# Mutating a minibinder against a Cutibacterium TetR-family regulator

The starting design is a 93-residue minibinder that rests its second and third helices against a TetR-family transcriptional regulator from Cutibacterium. Every structure and outcome here comes from prediction, and no binding has been measured in an experiment.

Target sequence: MAQQMTAKGHHRRQKLIQSAASLLSSGGPRAVTMRAAARLADLSPSSTVYYFDDREELLAEAAKLNIRAWAHIAEAIADEAENHHPETGTDEVIEYLIRAMISRPAPLLGHYLELISAGDNETISTAYRAGRGRLDNAISRILAVAKIPYPAELVIAVIDGGIVTALSEGRDPHATVETLLRQLISLPAYEPGPDSIGPAPPHSTEEESTKR

Starting binder: DDDDFGDADEAELATPEGRLRALRRLQYDIEEAKLMIEDTGDEYAAVAAAPADGDMTEEEKQERLAGLKEDIRLLEAALAKYQRKYARVLARM

Predicted structure:
């Protein structure tokens, strides 16, 4: 199959995957149909059964594309955070974390419908589990800039919970998540896991650098 | 090979709950293939009914019709594959 696929065939297959990924992000798994993907890609319906065995294969490729795109965005922001000033502190890192998690091509509502509905679809959830490590690592890199000692998975869960809360209540997601992250950082001493980088920069530096 | 279940599919088919999920997915694929066949058939009929000297020569029209006919053949093959798989999952119930 791969040996016989032309450059034009590879391009058409990718257009179908990109169309399905867009449908998945905007309308969840139920929006992803072979007909809709073909229509959005401006290809014949028969192209879907030519390049994919079934809808499930197309869904898997779409989910893989989306998790890779999310990880790529987070990695770009982690690169930015690491290449910034050595004085980058907690406030700047909170903003990097928020940007890494909410900067998506699709509306956040569709993104979170995709994530929540993945539990009902083993194909999508398998792709997300397989791709999760890049996202976790990017968030860990951002946290390390300010020596914030929380695991990436915990921080991601707080951000995801804040976004779902904001979406369900008609609140601003950025402001909601910022509040929650400041509250998380303010909690009493946390016993970090073995892979934590260490505590945030000393608050005595904060006294000299803040507008208190 | 087209009709074979992969390793991951075989693991799912080992349980009654997994077999029900597979049937639901196959039913969805079957119904969608039927809709795509209907859509392509409607396009075939519209092209066949159109005047040859309008926007399209008779040669161009016949080439378009042959392409749509091939598209329908591909879709019918996929439908038949899904229907055979559906029957095989039912046989495991």
């Amino acid at each position: 199959m791969a040996q016989q696929m032309t450059a034009k065939g590879h391009h058409r297959r990718q257009k179908l995957i990109q169309s399905a990924a867009s449908l998945l992000s905007s309308g969840g798994p139920r929006a992803v149909t072979m007909r809709a993907a073909a229509r959005l890609a401006d290809l014949s319906p028969s192209s879907t059964v030519y390049y994919f065995d079934d809808r499930e294969e197309l869904l898997a490729e779409a989910a893989k594309l989306n998790i890779r795109a999310w990880a790529h965005i987070a990695e770009a922001i982690a690169d930015e955070a690491e290449n910034h000033h050595p004085e980058t502190g907690t406030d700047e890192v909170i903003e990097y974390l928020i940007r890494a998690m909410i900067s998506r091509p699709a509306p956040l509502l569709g993104h979170y419908l995709e994530l929540i509905s993945a539990g009902d679809n083993e194909t999508i959830s398998t792709a997300y589990r397989a791709g999760r490590g890049r996202l976790d690592n990017a968030i860990s890199r951002i946290l390390a800039v300010a020596k914030i000692p929380y695991p990436a998975e915990l921080v991601i869960a707080v951000i995801d919970g804040g976004i779902v809360t904001a979406l369900s209540e008609g609140r601003d997601p950025h402001a909601t998540v910022e509040t929650l992250l400041r509250q998380l950082i303010s909690l009493p001493a946390y016993e970090p896991g073995p892979d934590s980088i260490g505590p945030a920069p000393p608050h005595s530096t904060e006294e000299e650098s803040t507008k208190r | 090979d087209d009709d074979d279940f992969g390793d991951a599919d075989e693991a799912e088919l080992a349980t009654p709950e997994g077999r029900l999920r597979a049937l639901r997915r196959l039913q969805y694929d079957i119904e969608e293939a039927k809709l795509m066949i209907e859509d392509t058939g409607d396009e075939y009929a519209a092209v066949a009914a159109a005047p040859a000297d309008g926007d399209m020569t008779e040669e161009e029209k016949q080439e378009r019709l042959a392409g749509l006919k091939e598209d329908i053949r591909l879709l019918e093959a996929a439908l038949a594959k899904y229907q055979r798989k559906y029957a095989r999952v039912l046989a495991r119930m």

On the binder's second helix, R25 forms a salt bridge with target E56, Y28 lies against target R55, and D29 hydrogen-bonds to the R55 backbone. Binder E32, L35, M36 and D39 gather around target T33, M34 and R35, with M36 also reaching target P45. On the third helix, binder D71, L74, L75 and A78 cover target S46 and V49, while binder K81 and Y82 meet the target loop carrying D53 and D54.

Each trial mutates the incumbent, the best binder so far, and is compared with it.

## Y82R

What happens when the binder's Y82, on the third helix, becomes arginine? The design ranks lower. Tyrosine hydrogen-bonds to the backbone of target D53 and lies against D54, whereas arginine only grazes these residues, M34 and V49. Binder D29 and K81 also lose their hydrogen bonds to the target backbone. A positive charge might seem suited to an acidic loop, but no salt bridge forms, and the ring's fit appears to matter more.

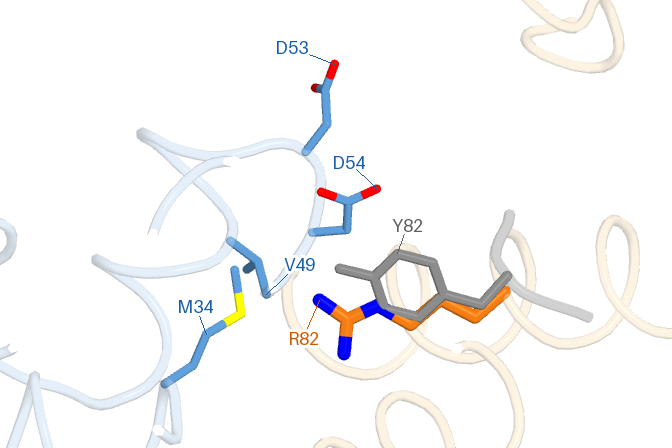
Y82R beside target M34, V49, D53 and D54, with the old side chain gray, the new one orange and the target's residues blue. These views use one predicted model apiece and draw its polar contacts as dashes; the text follows the consensus of the predictions, so the two can differ.

## D2S and E32N

How does the binder fare with D2S in its opening loop and E32N on the second helix? It comes out far behind, and the prediction cannot place it on the target with confidence. Binder D2 has no stable contact to lose, but E32 hydrogen-bonds to target T33 and the backbone of M34 and R35. Losing that charged acceptor is the likelier cause, although the paired mutations cannot be separated.

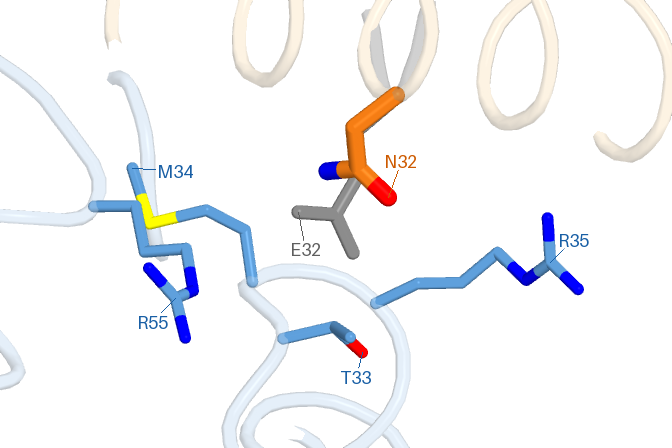
E32N with target T33, M34, R35 and R55.

## L74K

What does L74K do on the third helix? It leaves the design behind in the prediction. Leucine and lysine both rest against target S46, so the contacts do not explain the drop. The starting design stays the incumbent.

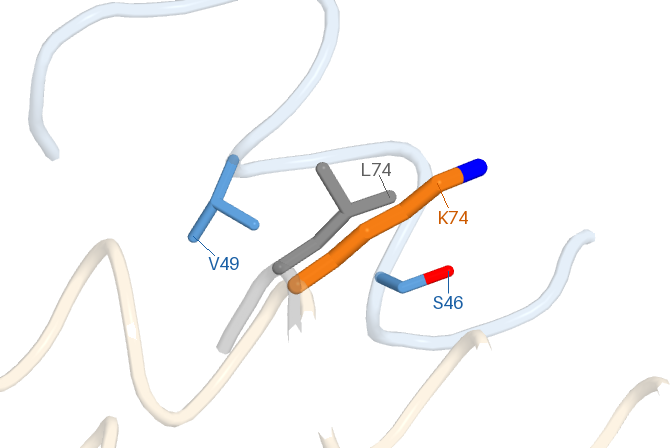
L74K with target S46 and V49.

## E32D

What follows from E32D, which shortens the binder's acidic side chain by one carbon? The design ranks higher and becomes the incumbent. Aspartate gives up the hydrogen bond to target T33 and the packing against R35, but still touches T33 and M34 and bonds to the backbone of M34 and R35. Elsewhere, binder D39 gains a salt bridge with target R39, and binder L75 reaches target P45.

Backbone NH groups near the start of a helix are natural partners for a carboxylate. The shorter side chain may meet them while letting the binder settle closer.

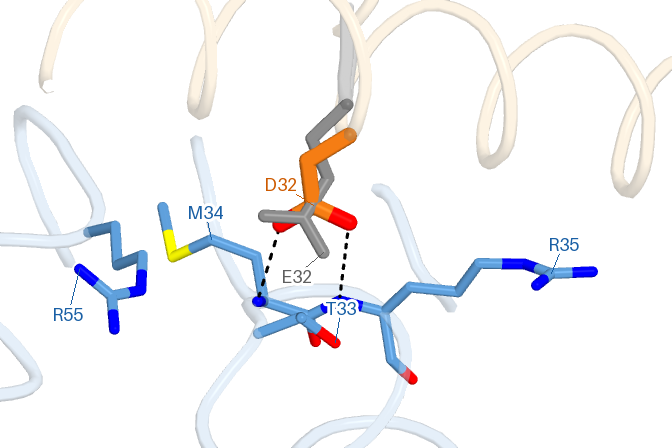
E32D with target T33, M34, R35 and R55.

## D29E

How does lengthening an acid on the second helix, D29E, compare? This version ranks lower. Glutamate keeps the hydrogen bond to the backbone of target R55 and adds packing against D54 and R55, but its negative charge is still close to that of D54. Meanwhile, binder Y82 loses its contact with target D54. The extra length may crowd a spot that the tyrosine fills better.

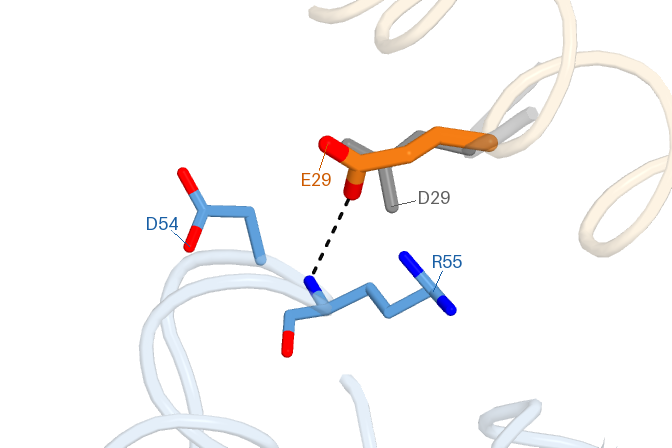
D29E with target D54 and R55.

## Y28E and L35V

What comes of pairing Y28E with L35V on the second helix? The pair comes out behind in the prediction. In the incumbent, binder Y28 hydrogen-bonds to the backbone of target R30 and lies against T33 and R55. Glutamate trades these contacts for a salt bridge with R55, while valine, like leucine, touches target R35.

Binder D32, however, loses its packing on target T33 and M34 and its bond to the R35 backbone. That may outweigh the new salt bridge, though either mutation could be responsible.

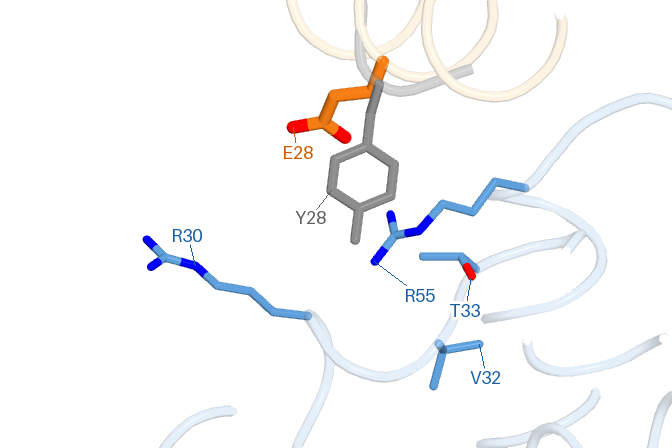
Y28E with target R30, V32, T33 and R55.

## Y28N

What happens with Y28N alone? The design ranks about level with the incumbent, which stays. Asparagine makes no lasting contact in place of those the tyrosine has with target R30, T33 and R55, and binder D32 slips off target T33. For all its contacts, the tyrosine seems to add little to predicted binding.

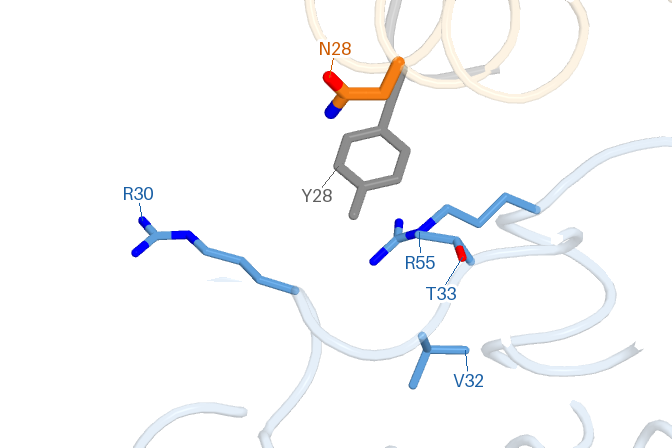
Y28N with target R30, V32, T33 and R55.

## Y28W and T40I

How do Y28W and T40I, both on the second helix, perform together? They leave the ranking essentially unchanged and are not carried forward. Tryptophan lies against target R30, T33 and R55 without the tyrosine's hydrogen bond. Isoleucine packs against target P45, which threonine only brushes, and binder D32 again loses touch with target T33. The added nonpolar surface brings no evident net benefit.

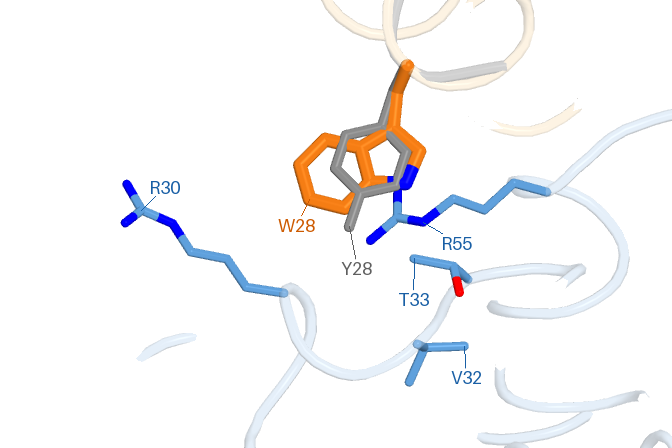
Y28W with target R30, V32, T33 and R55.

## D32F and L75K

What is the effect of D32F on the second helix with L75K on the third? The design ranks lower and docks in a different pose. Binder F32 now lies against target Q18, L65 and A69, and binder K75 hydrogen-bonds to target Q14.

Phenylalanine cannot accept the aspartate's hydrogen bonds from the backbone of target M34 and R35. Lysine puts a charge where leucine covers target P45, S46 and V49. Either change could plausibly dislodge the binder from its original site.

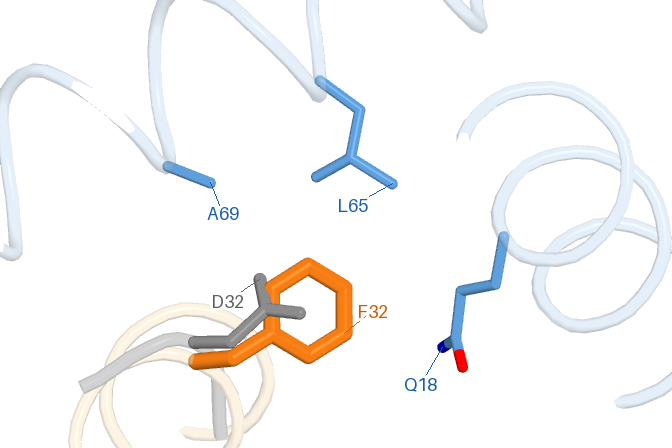
D32F with target Q18, L65 and A69, the old binder laid onto the new pose.

## Y28R and L35K

How does the second helix take the positive charges of Y28R and L35K? The result falls far behind in the prediction. Binder R28 keeps the hydrogen bond to the backbone of target R30, but sits against the like charges of R30 and R55. Binder K35 scarcely reaches target R35, where leucine packs.

Binder D29 loses its bond to the target R55 backbone, and binder D32 loses its packing on target M34 and its bond to the R35 backbone. Repulsion from this arginine-rich surface is a reasonable explanation, with each mutation's share unknown.

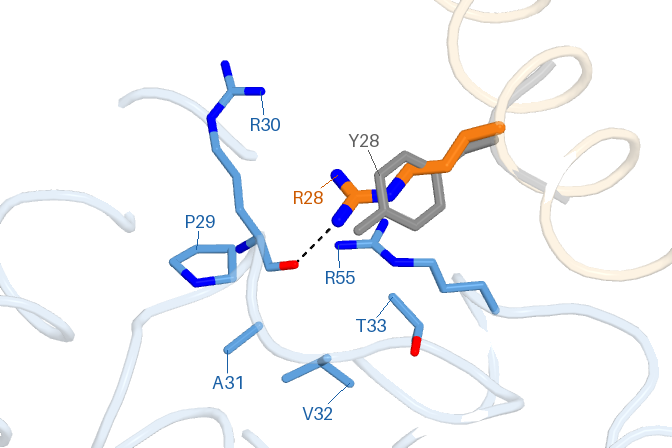
Y28R with target P29, R30, A31, V32, T33 and R55.

## L35D and K81Y

What about L35D on the second helix together with K81Y on the third? This design ranks far lower. Binder D35 replaces leucine's packing on target R35 with a salt bridge, while binder Y81 only skims target D53, losing the lysine's hydrogen bond to its backbone. Binder D32 also loses its packing on target T33 and M34 and its bond to the R35 backbone. Whichever mutation is responsible, a new charge pair does not appear to offset these losses.

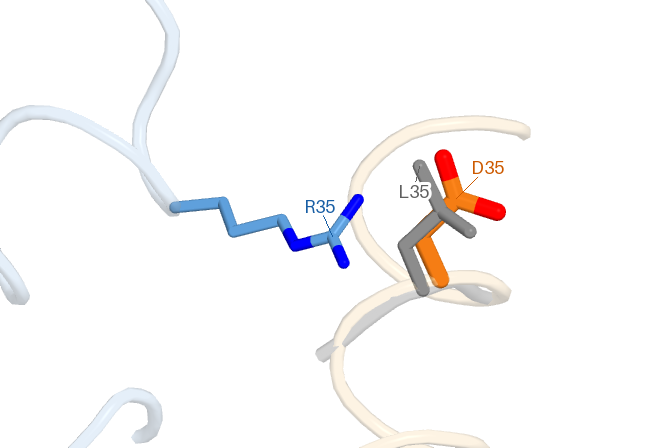
L35D with target R35.

## M36T

Where does M36T, on the second helix, leave the binder? It ends up far behind in the prediction. Methionine spans target M34, R35 and P45, whereas threonine reaches R35 and P45 but misses M34. Binder D29 also loses its hydrogen bond to the target R55 backbone. A long, flexible, nonpolar side chain seems needed to fill this space, and threonine's lower preference for helices may add to the cost.

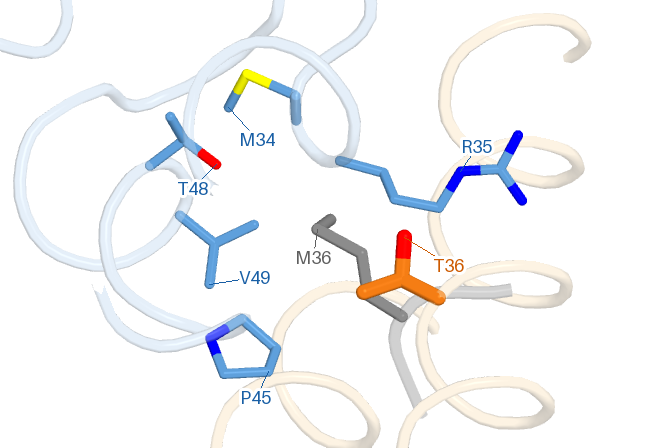
M36T with target M34, R35, P45, T48 and V49.

## L35A and Y82W

How do L35A on the second helix and Y82W on the third compare with the incumbent? Together they rank lower. Alanine still touches target R35, though with less surface than leucine offers. Tryptophan packs against target V49 and D54 but lacks the tyrosine's hydrogen bond to the D53 backbone. The smaller side chain, the missing bond or both could account for the drop.

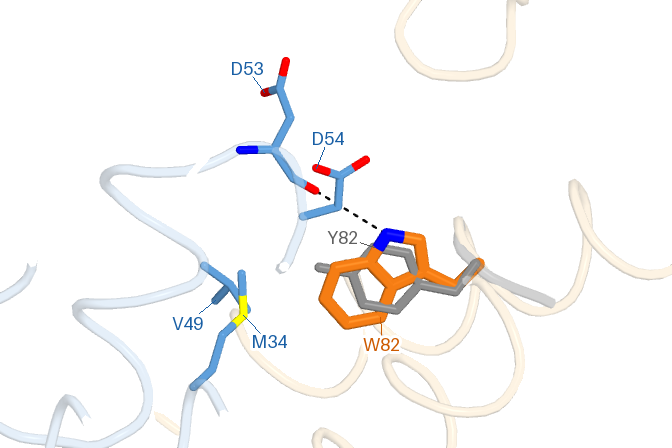
Y82W with target M34, V49, D53 and D54.

## R25K and Y28L

What do R25K and Y28L do on the second helix? They come out ahead in the prediction, and this design, which retains E32D, becomes the incumbent. Lysine rests against target E56, as arginine does in the previous incumbent. Leucine only brushes target R55, giving up the tyrosine's contacts with R30 and T33.

The contacts do not explain the gain, and neither mutation can be credited alone. The result does agree with Y28N in suggesting that the tyrosine is dispensable.

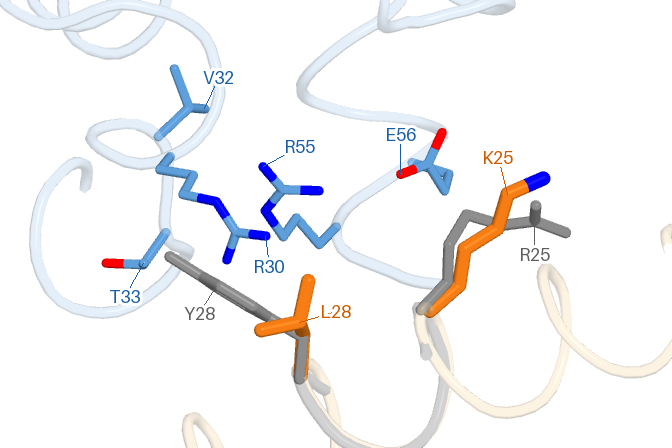
Y28L and R25K with target R30, V32, T33, R55 and E56.

## Y82N

What happens when Y82N puts a small polar residue on the third helix? The design ranks far lower. Asparagine makes no stable contact, so the hydrogen bond to the target D53 backbone and the packing on D54 both vanish. Binder D29 and K81 lose their bonds to the target backbone too, just as with Y82R. The tyrosine appears to steady the target loop against both binder helices.

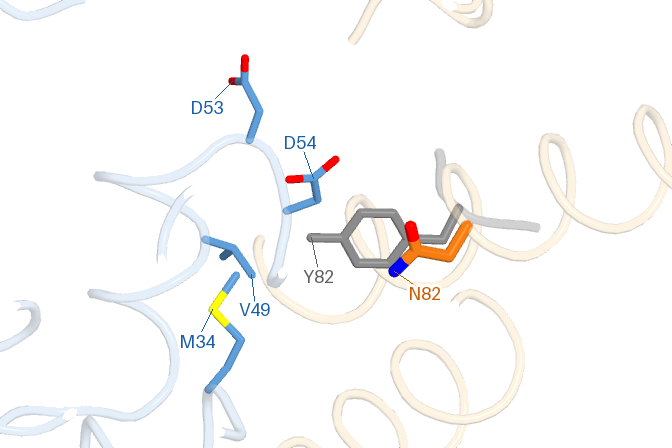
Y82N with target M34, V49, D53 and D54.

## D4S

What does D4S change in the binder's opening loop? The prediction puts it about even with the incumbent, which stays. Neither aspartate nor serine has a lasting contact with the target, which fits a position outside the interface.

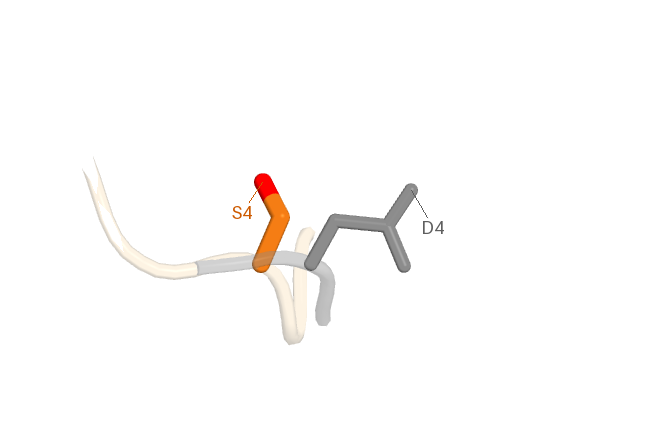
D4S, with no target residue close enough to be drawn.

## L75M

How does the third helix respond to L75M, one nonpolar residue for another? The design comes out far behind in the prediction. Leucine covers target P45, S46 and V49, while methionine keeps P45 and S46 but misses V49. Leucine's branched shape probably fits this patch better, although the size of the drop is surprising for so modest a change in contacts.

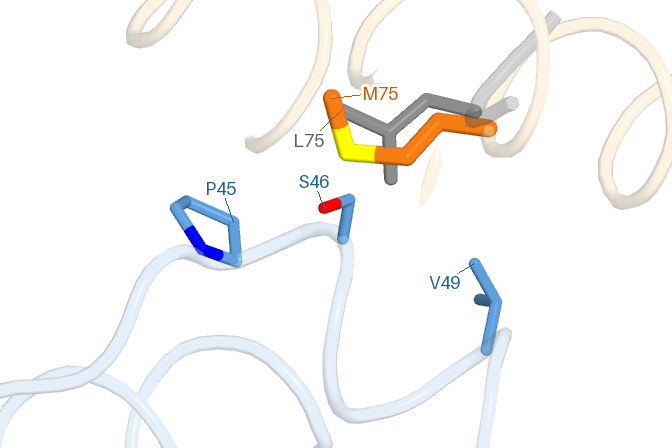
L75M with target P45, S46 and V49.

## The resulting design

The best design overall carries R25K, Y28L and E32D. It ranks higher than the starting design, and its interface is predicted with confidence.

Final binder: DDDDFGDADEAELATPEGRLRALRKLQLDIEDAKLMIEDTGDEYAAVAAAPADGDMTEEEKQERLAGLKEDIRLLEAALAKYQRKYARVLARM

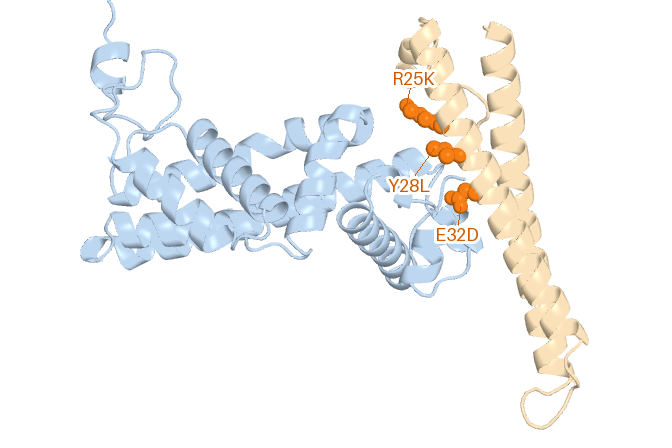
The whole final complex, with the target pale blue, the binder pale orange and the side chains that differ from the start as orange spheres.

## What this target wants from a binder

The predictions favor a short acid at binder position 32, accepting hydrogen bonds from the backbone of target M34 and R35. Around it they favor nonpolar side chains of particular shapes: methionine at 36 to reach target M34, and leucine at 75 to cover target P45, S46 and V49. Leucine is also preferred to lysine at 74. It looks safest at 35 too, although that position changes only alongside others.

At the target's acidic loop, the predictions favor tyrosine at binder position 82, which combines packing with a backbone hydrogen bond, and aspartate over glutamate at 29. Binder K81 adds a backbone bond there, while binder D39 pairs with target R35 and binder D71 bonds to target S46, though none of these is tested alone. Binder position 28 is more permissive, with leucine there and lysine at 25 as the best combination tried.

The predictions argue against adding positive charge near target R30, R35 and R55, shrinking binder M36 or Y82, and gaining a salt bridge at the expense of the backbone hydrogen bonds that appear to hold the binder in place.